# Side-chain substitutions in a minibinder against a surface-adhesin protein E-like domain

The target was a protein from Enterobacterales containing a surface-adhesin protein E-like domain. Its binding site combined strands, loops and helices, with hydrophobic side chains lying among charged ones.

Target sequence: MKPLLMIIAIALVTGCAPQTQKVENKPPHMAKLVDNKELTTYLSFESLSLYNGNPHLRQFYLINNYKQPSVISKDKGITIRSSHAINVVNCERLERAIFDRVYFSETFGKGKVIAKRESIGQWESFPENSIAGIIREMVCKIPAEKLKNLSLKNDQQPLID

Starting binder sequence: DEDEELLESMSAEELEKLKENLAEFINGPEFVEAVDKLGLTPEEKAAIYRFGEHVIKKFFLNQ

The predicted pose of the binder on its target:
Amino acid sequence: MKPLLMIIAIALVTGCAPQTQKVENKPPHMAKLVDNKELTTYLSFESLSLYNGNPHLRQFYLINNYKQPSVISKDKGITIRSSHAINVVNCERLERAIFDRVYFSETFGKGKVIAKRESIGQWESFPENSIAGIIREMVCKIPAEKLKNLSLKNDQQPLID
Amino acid sequence: DEDEELLESMSAEELEKLKENLAEFINGPEFVEAVDKLGLTPEEKAAIYRFGEHVIKKFFLNQ
Repeated sequence: MKPLLMIIAIALVTGCAPQTQKVENKPPHMAKLVDNKELTTYLSFESLSLYNGNPHLRQFYLINNYKQPSVISKDKGITIRSSHAINVVNCERLERAIFDRVYFSETFGKGKVIAKRESIGQWESFPENSIAGIIREMVCKIPAEKLKNLSLKNDQQPLID
Repeated sequence: DEDEELLESMSAEELEKLKENLAEFINGPEFVEAVDKLGLTPEEKAAIYRFGEHVIKKFFLNQ
């Protein structure tokens, strides 16, 4: 009786090159708002300020980290991994505007500025039980006199026009 | 476009995920540090922490 030692080394190639341990360099004071198949969205409390000194308008960055980077140029190694956009909420109405999206080579708005989509946002309404409604309730509870007037505009030249 | 989801009414599943993330954030050191950077008085800080609990209660207990 032959022992059929099938050396089925199922070579589970445990060498599916596991991505080497990623260093997640999440900046402080960020609240995760969305985590879906395409992206994760964070609110940056570091950026929270008055829009143009108006006590009824609160501005901040929303940061999108993309789960699948957009390869713009393989040859030049140009890849988009994140973006941020300026959001302004109105504390007197259920309205917000988004403008001046900037795209970055690294997550959390880090690395090189790859592209920009500068625009003047329009006021858009939202219901209270939306993410925007919750953000508004959070940021509008902070006394206006405790908030600084910051410039959130990014002045860097993008790699692609 | 990629931000349109922020303006939509949330499904029960989306609301549950948001509640989990907010609870973790509001009760975590990052929120405390963010509030501390605002230079608030102890009373103002307390109001914001009560707001955080209120927001969680509002969404968590809204059955």

The 63-residue binder had four helices. Its acidic N-terminus met target Arg101, helix 2 lay against target Phe45, Ile131, Ile134 and Met138, and helices 3 and 4 reached target His29 and Lys141, respectively. Each trial modified the best design so far, called the template. All structures and effects were computational predictions, with nothing measured in the laboratory.

## Trial 1

Changing binder glutamate 4 to aspartate left predicted binding about the same, and the template was unchanged. The glutamate, in helix 1, had no steady target contact, and the shorter aspartate only placed its negative charge near target Glu124.

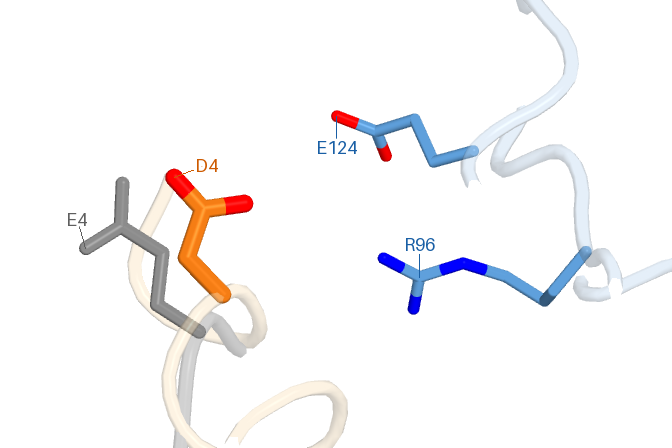
Glutamate 4 to aspartate, with the old side chain in gray, the new one in orange, and target Arg96 and Glu124 in blue. Here and below, any dashes link polar atoms that lie close in one sampled model; the discussion ignores those that don't recur across predictions.

## Trial 2

With binder glutamate 8 changed to asparagine, the design was expected to be a much stronger binder and became the template. The glutamate, in helix 1, had only grazed the target around Pro127 and Asn129. Asparagine hydrogen-bonded to target Arg96 and rested against Pro127, and the pose shifted, with binder Asp1 gaining a salt bridge to target Arg101. The shorter polar side chain probably allowed a better seating of the whole N-terminal segment.

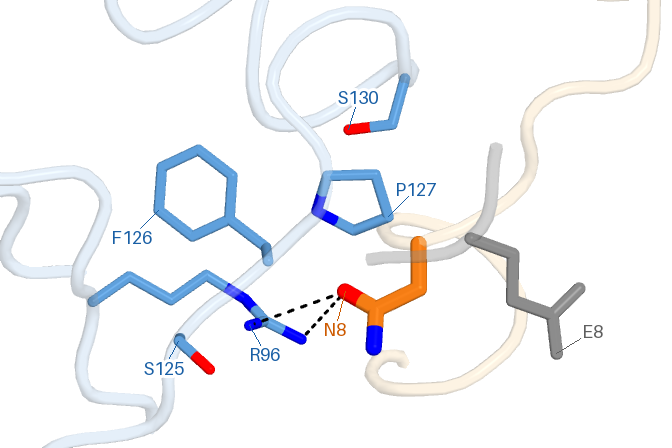
Glutamate 8 to asparagine, with target Arg96, Phe126, Pro127 and Ser130.

## Trial 3

Isoleucine 48 to leucine and valine 55 to leucine, both in binder helix 4, yielded what was expected to be a stronger binder, and both were kept. Leu48 settled against target Lys141 and Ile142, which isoleucine had scarcely reached, whereas Leu55 lost the valine's contact with target Ile134. A closer fit at position 48 was a plausible cause, although neither substitution was tested alone.

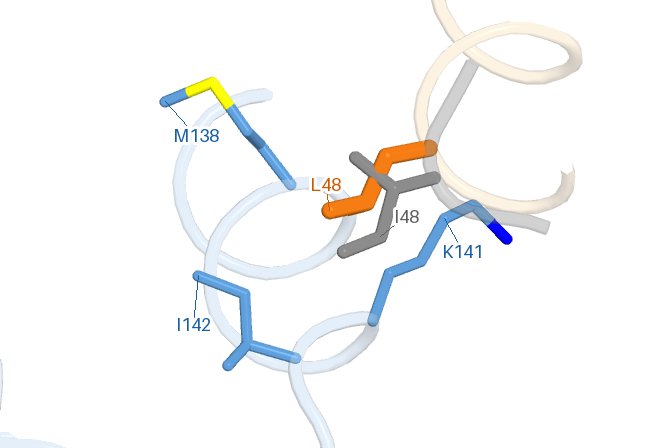
Isoleucine 48 to leucine, with target Met138, Lys141 and Ile142.

## Trial 4

Binder asparagine 8 to histidine was expected to make a much weaker binder and was discarded. The hydrogen bond to target Arg96 disappeared, leaving only glancing contacts like those of the original glutamate. The pose shifted, and binder Asp1 lost its salt bridge to target Arg101. The ring apparently could not support the arrangement that asparagine allowed.

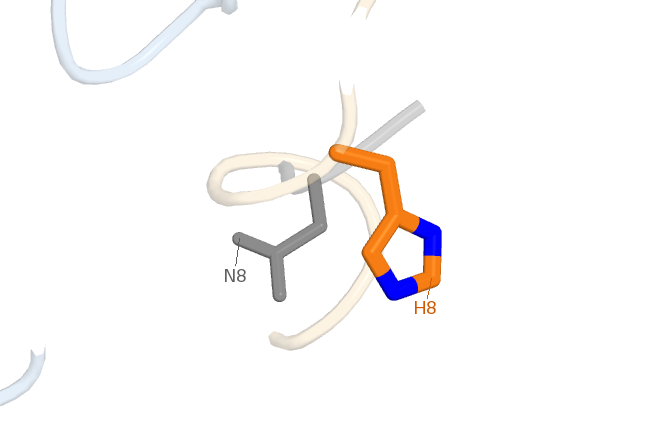
Asparagine 8 to histidine, with the old binder laid onto the new pose and no target residue near enough to draw.

## Trial 5

In binder helix 2, leucine 18 to isoleucine was combined with leucine 22 to arginine. A much weaker binder was predicted, so the template stood. Leu18 had touched target Leu33, Ile131 and Ile134, but Ile18 retained only Ile131, and Arg22 lost the leucine's contact with target Met138. Bringing a charge to this hydrophobic surface was probably costly, though this trial could not separate the substitutions.

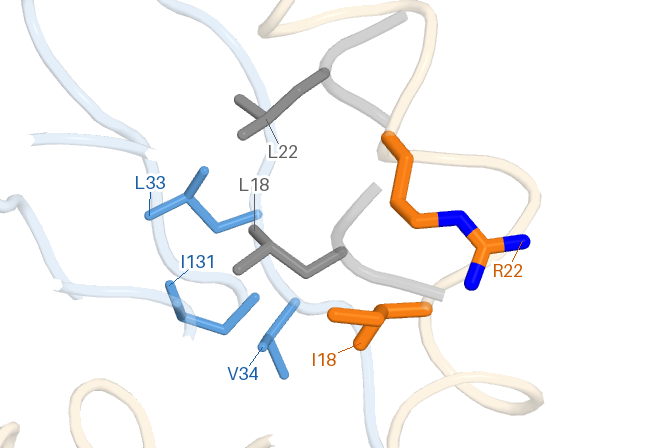
Leucine 18 to isoleucine and leucine 22 to arginine, with the old binder laid onto the new pose beside target Leu33, Val34 and Ile131.

## Trial 6

After binder phenylalanine 51 was changed to tyrosine, the design was expected to be a weaker binder and was set aside. Either ring, projecting from helix 4, lay against target Glu137, Met138 and Lys141, so the contacts did not explain the loss. The added hydroxyl may have been partly buried without a partner.

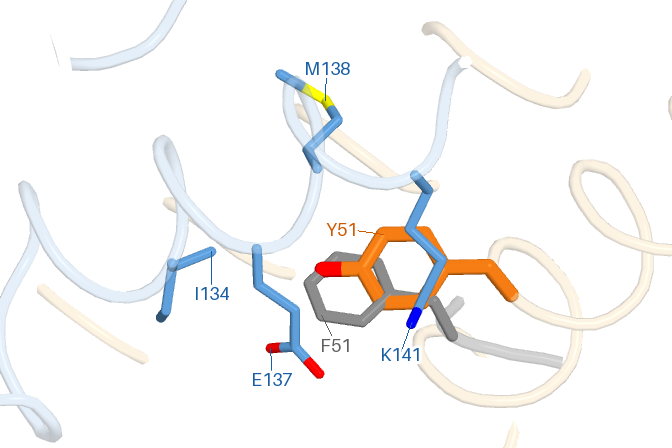
Phenylalanine 51 to tyrosine, with target Ile134, Glu137, Met138 and Lys141.

## Trial 7

Binder lysine 17 to glutamate was expected to give a stronger binder and was carried forward. The lysine, in helix 2, had made no lasting contact, whereas glutamate lay against target Val34 and hydrogen-bonded to the backbone of target Asp35. Binder Asn21 also gained a hydrogen bond to the backbone of target Leu33. A carboxylate can accept a bond from a backbone amide, as the lysine side chain cannot, and this probably tied the helix to the strand.

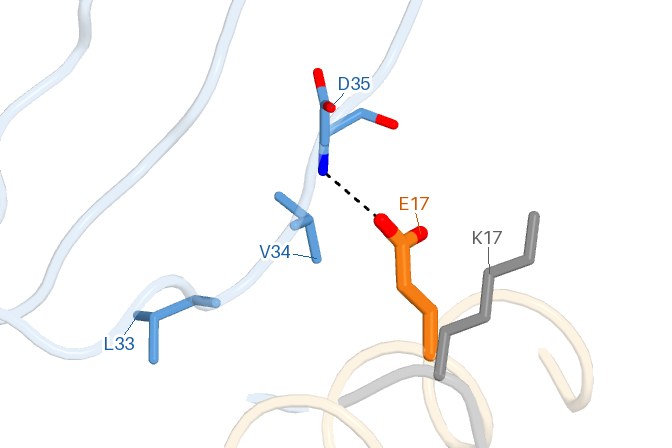
Lysine 17 to glutamate, with target Leu33, Val34 and Asp35.

## Trial 8

Valine 32 to lysine in binder helix 3, together with histidine 54 to lysine in helix 4, was predicted to produce a much weaker binder. Neither was kept. These positions had no steady target contact before or after, so local contacts offered no explanation. Contacts changed at the binder's N-terminus, which suggested an indirect effect on its fold or seating.

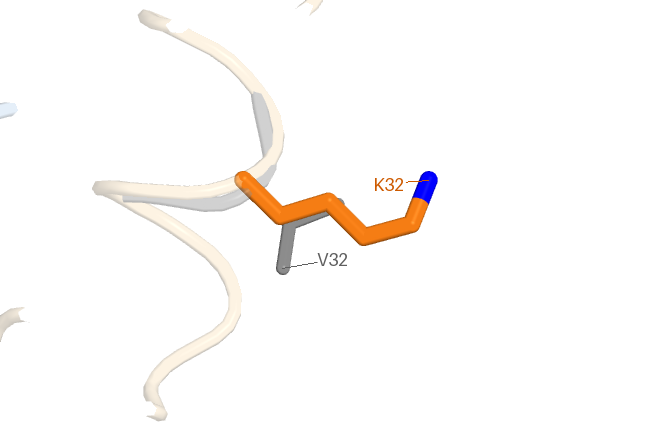
Valine 32 to lysine, with no target residue near enough to draw.

## Trial 9

Binder glutamate 4 to aspartate, repeated on the current template, was expected to make neither a stronger nor a weaker binder and was not adopted. Aspartate gained a salt bridge to target Arg96 while remaining, like the glutamate, near the negative charge of target Glu124. An extra ion pair in such mixed surroundings seemed to be worth little.

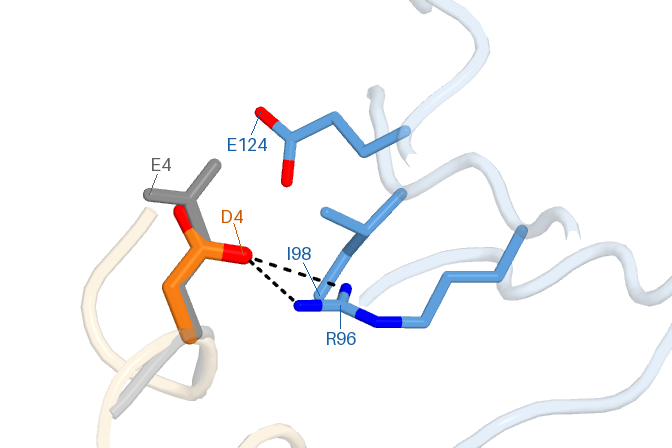
Glutamate 4 to aspartate, with target Arg96, Ile98 and Glu124.

## Trial 10

Leucine 6 to valine in binder helix 1 and lysine 37 to arginine in helix 3 gave a design expected to be a weaker binder, and both were dropped. Val6 still touched target Val34, while Arg37 preserved the salt bridge to target Glu46 and added a hydrogen bond to target His29. However, binder Leu7 lost contact with target Arg96, as did binder Glu17 with target Val34, and these losses may have outweighed the gain.

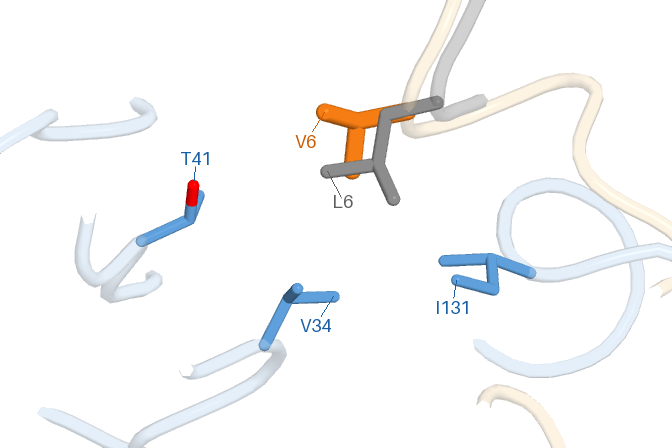
Leucine 6 to valine, with target Val34, Thr41 and Ile131.

## Trial 11

Methionine 10 to proline, in the loop after binder helix 1, was paired with alanine 34 to valine in helix 3. The variant was expected to be a weaker binder and was not retained. Binder Val34 added contact with target Phe45, but Pro10 exchanged target Pro127 and Asn129 for Ile131, and binder Ser9 lost its backbone hydrogen bond to target Ile131. Proline's restricted backbone may have distorted the loop.

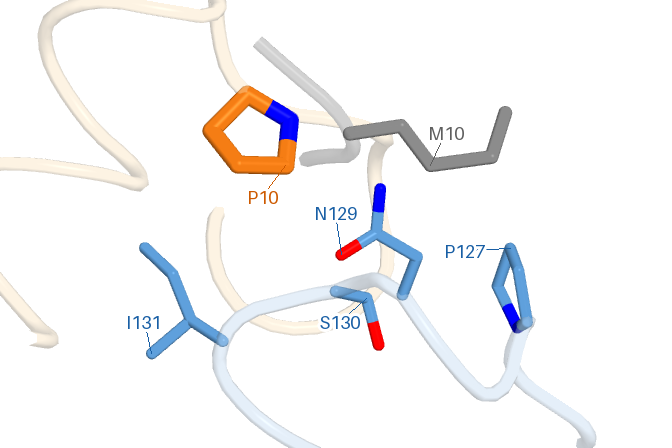
Methionine 10 to proline, with target Pro127, Asn129, Ser130 and Ile131.

## Trial 12

With leucine 7 changed to tyrosine in binder helix 1 and isoleucine 26 to methionine in helix 2, a much weaker binder was expected, and the template stood. Leu7 had nestled among target Leu62, Arg96, Ile98 and Ala132. Tyrosine reached target Asn87 and Phe126 but lost Leu62 and a backbone hydrogen bond to Ala132, while Met26 gave up a marginal contact with target Met138. The ring may have been too large for the pocket, although its effect was not isolated.

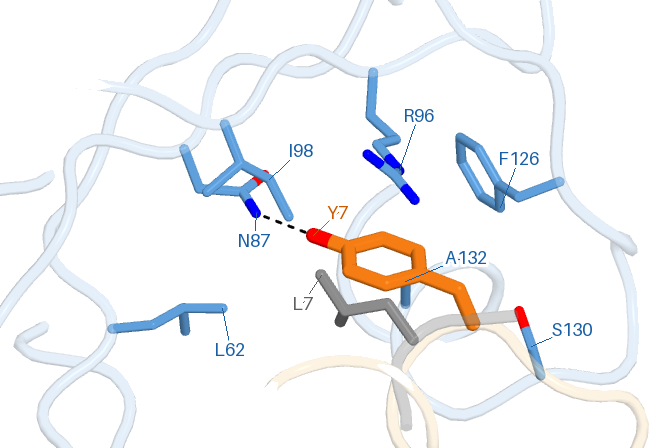
Leucine 7 to tyrosine, with target Leu62, Asn87, Arg96, Ile98, Phe126 and Ala132.

## Trial 13

Binder glutamate 14 to asparagine made no appreciable difference to expected binding and was not kept. In helix 2, asparagine rested against target Ile131, which glutamate had only brushed. A small polar group presumably gained little from meeting a hydrophobic side chain.

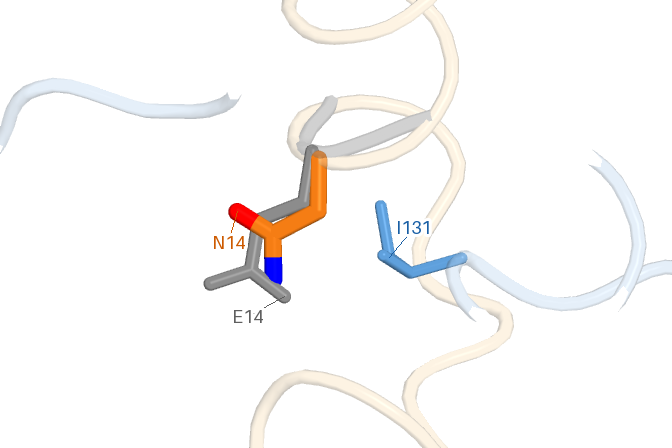
Glutamate 14 to asparagine, with target Ile131.

## Trial 14

Changing binder glutamate 14 to aspartate gave a design expected to bind about as well as the template, which remained in place. Aspartate also leaned on target Ile131 more than glutamate had. Together with the asparagine variant, this suggested that neither charge nor a small change in length mattered much here.

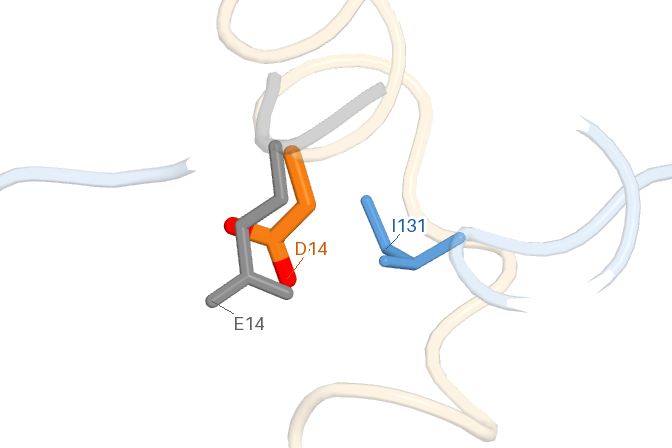
Glutamate 14 to aspartate, with target Ile131.

## Trial 15

Lysine 19 to tyrosine in binder helix 2 and alanine 47 to valine in helix 4 were together expected to make a stronger binder, which became the template. Tyr19 kept the lysine's contact with target Ile134, and Val47 lay against target Lys141, which alanine had hardly reached. Binder Leu22 also gained contact with target Leu33. Both new side chains offered more nonpolar surface, and either could have contributed.

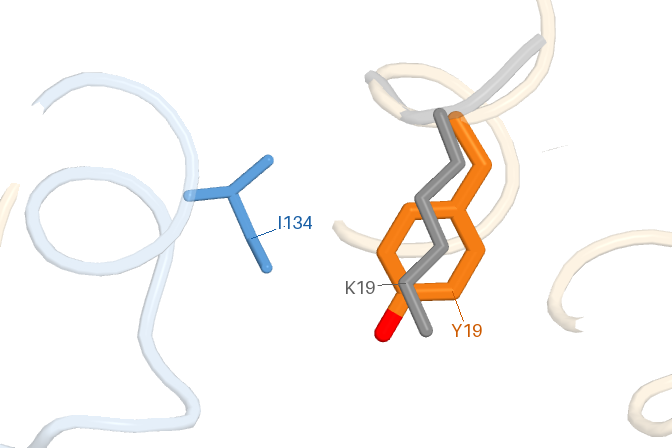
Lysine 19 to tyrosine, with target Ile134.

## Trial 16

Binder phenylalanine 25 to glutamate, combined with leucine 48 to methionine, was expected to yield a much weaker binder and was rejected. From helix 2, Phe25 had spanned target His29, Met30, Ala31 and Phe45, of which glutamate retained only Ala31. Met48 kept contact with target Ile142 and added Lys141. Replacing the broad aromatic ring with a charge was therefore the likelier cause.

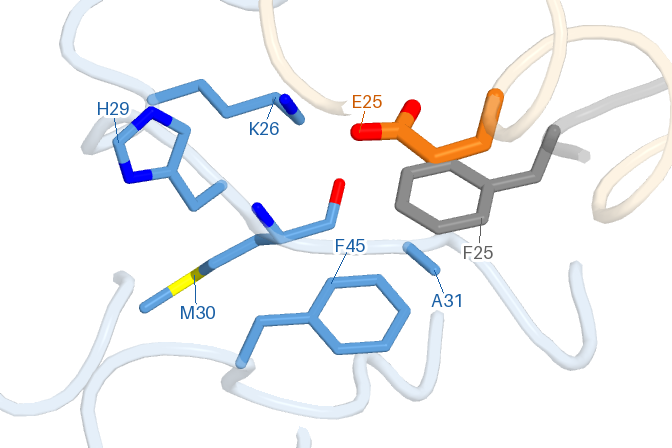
Phenylalanine 25 to glutamate, with target Lys26, His29, Met30, Ala31 and Phe45.

## Trial 17

Binder asparagine 8 to aspartate and methionine 10 to serine left predicted binding essentially level, and neither was adopted. Asp8 engaged target Arg96 through a salt bridge in place of the hydrogen bond. Ser10 traded methionine's contacts along the target loop for a hydrogen bond to the backbone of target Asn129. The result was consistent with position 8 needing a short partner for Arg96, although opposing effects could have cancelled.

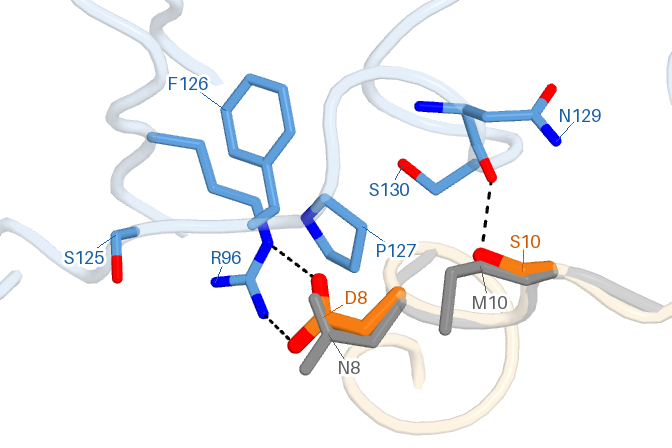
Asparagine 8 to aspartate and methionine 10 to serine, with target Arg96, Pro127, Asn129 and Ser130.

## Trial 18

On its own, binder leucine 18 to isoleucine was expected to give a comparable binder, and the template was unchanged. Isoleucine preserved the contacts with target Leu33, Ile131 and Ile134 and added Val34. This tolerance pointed to binder Arg22 as the main liability in trial 5, although the templates differed.

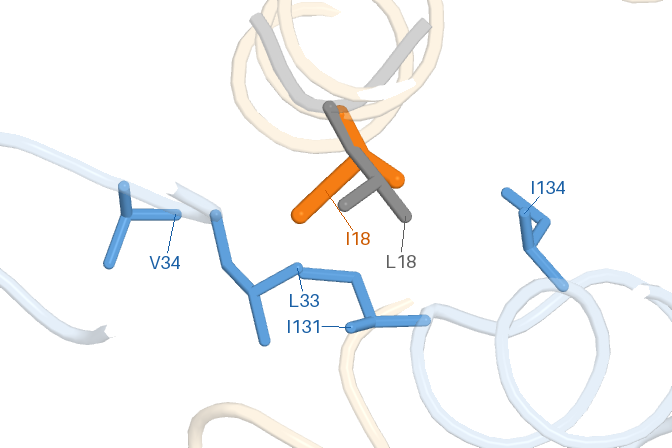
Leucine 18 to isoleucine, with target Leu33, Val34, Ile131 and Ile134.

## Trial 19

When binder glutamate 44 was changed to glutamine, a weaker binder was expected, so glutamate stayed. This helix 4 residue had formed a salt bridge with target Lys146 despite lying near target Glu145. Glutamine hydrogen-bonded to Glu145 and still touched target Pro143, but lost the bridge. The attraction to the lysine apparently mattered more than the neighboring repulsion.

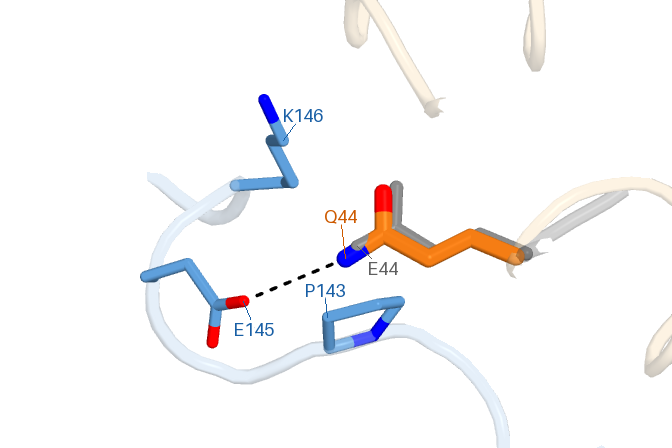
Glutamate 44 to glutamine, with target Pro143, Glu145 and Lys146.

## The final design and the target's preferences

The best design was the template established in trial 15.

Final binder sequence: DEDEELLNSMSAEELEELYENLAEFINGPEFVEAVDKLGLTPEEKAVLYRFGEHLIKKFFLNQ

It differed from the start by Asn8, Glu17, Tyr19, Val47, Leu48 and Leu55. It was expected to be a much stronger binder than the starting design, and its interface was predicted with confidence.

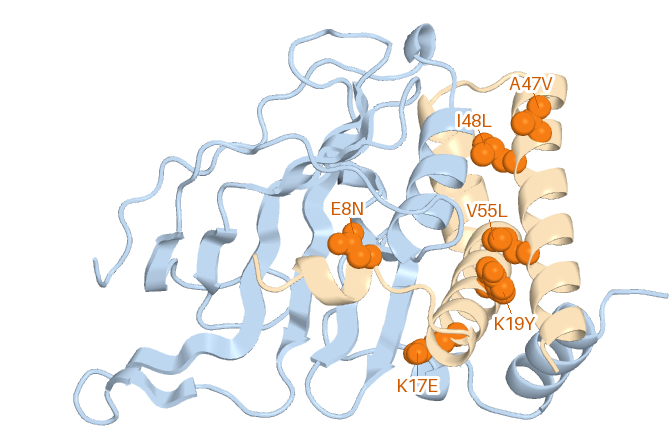
The final complex, with the target in pale blue, the binder in pale orange and the side chains that differ from the start as orange spheres.

The predictions favored a hydrophobic center. This comprised binder leucine or isoleucine 18 and Leu22 against target Leu33, Ile131, Ile134 and Met138, binder Phe25 against target Met30 and Phe45, and binder Phe51 against target Met138 and Lys141. Binder Leu7 filled a pocket beside target Leu62 and Ile98. Binder Tyr19, Val47 and Leu48 bordered the center, though each was favored only as part of a pair.

Around these contacts, the predictions favored well-placed polar groups: asparagine, or possibly aspartate, at binder position 8 for target Arg96, glutamate at 17 for the backbone of target Asp35, and glutamate at 44 for target Lys146. The binder's acidic N-terminus remained paired with target Arg101, while its positions 4 and 14 were indifferent to the conservative substitutions tried.

The predictions disfavored glutamate or histidine at binder position 8, glutamine at 44 and tyrosine at 51. With the lesser certainty of paired substitutions, they also argued against charges at 22 and 25, a bulky ring at 7, proline at 10, valine at 6 with arginine at 37, and lysines at 32 and 54.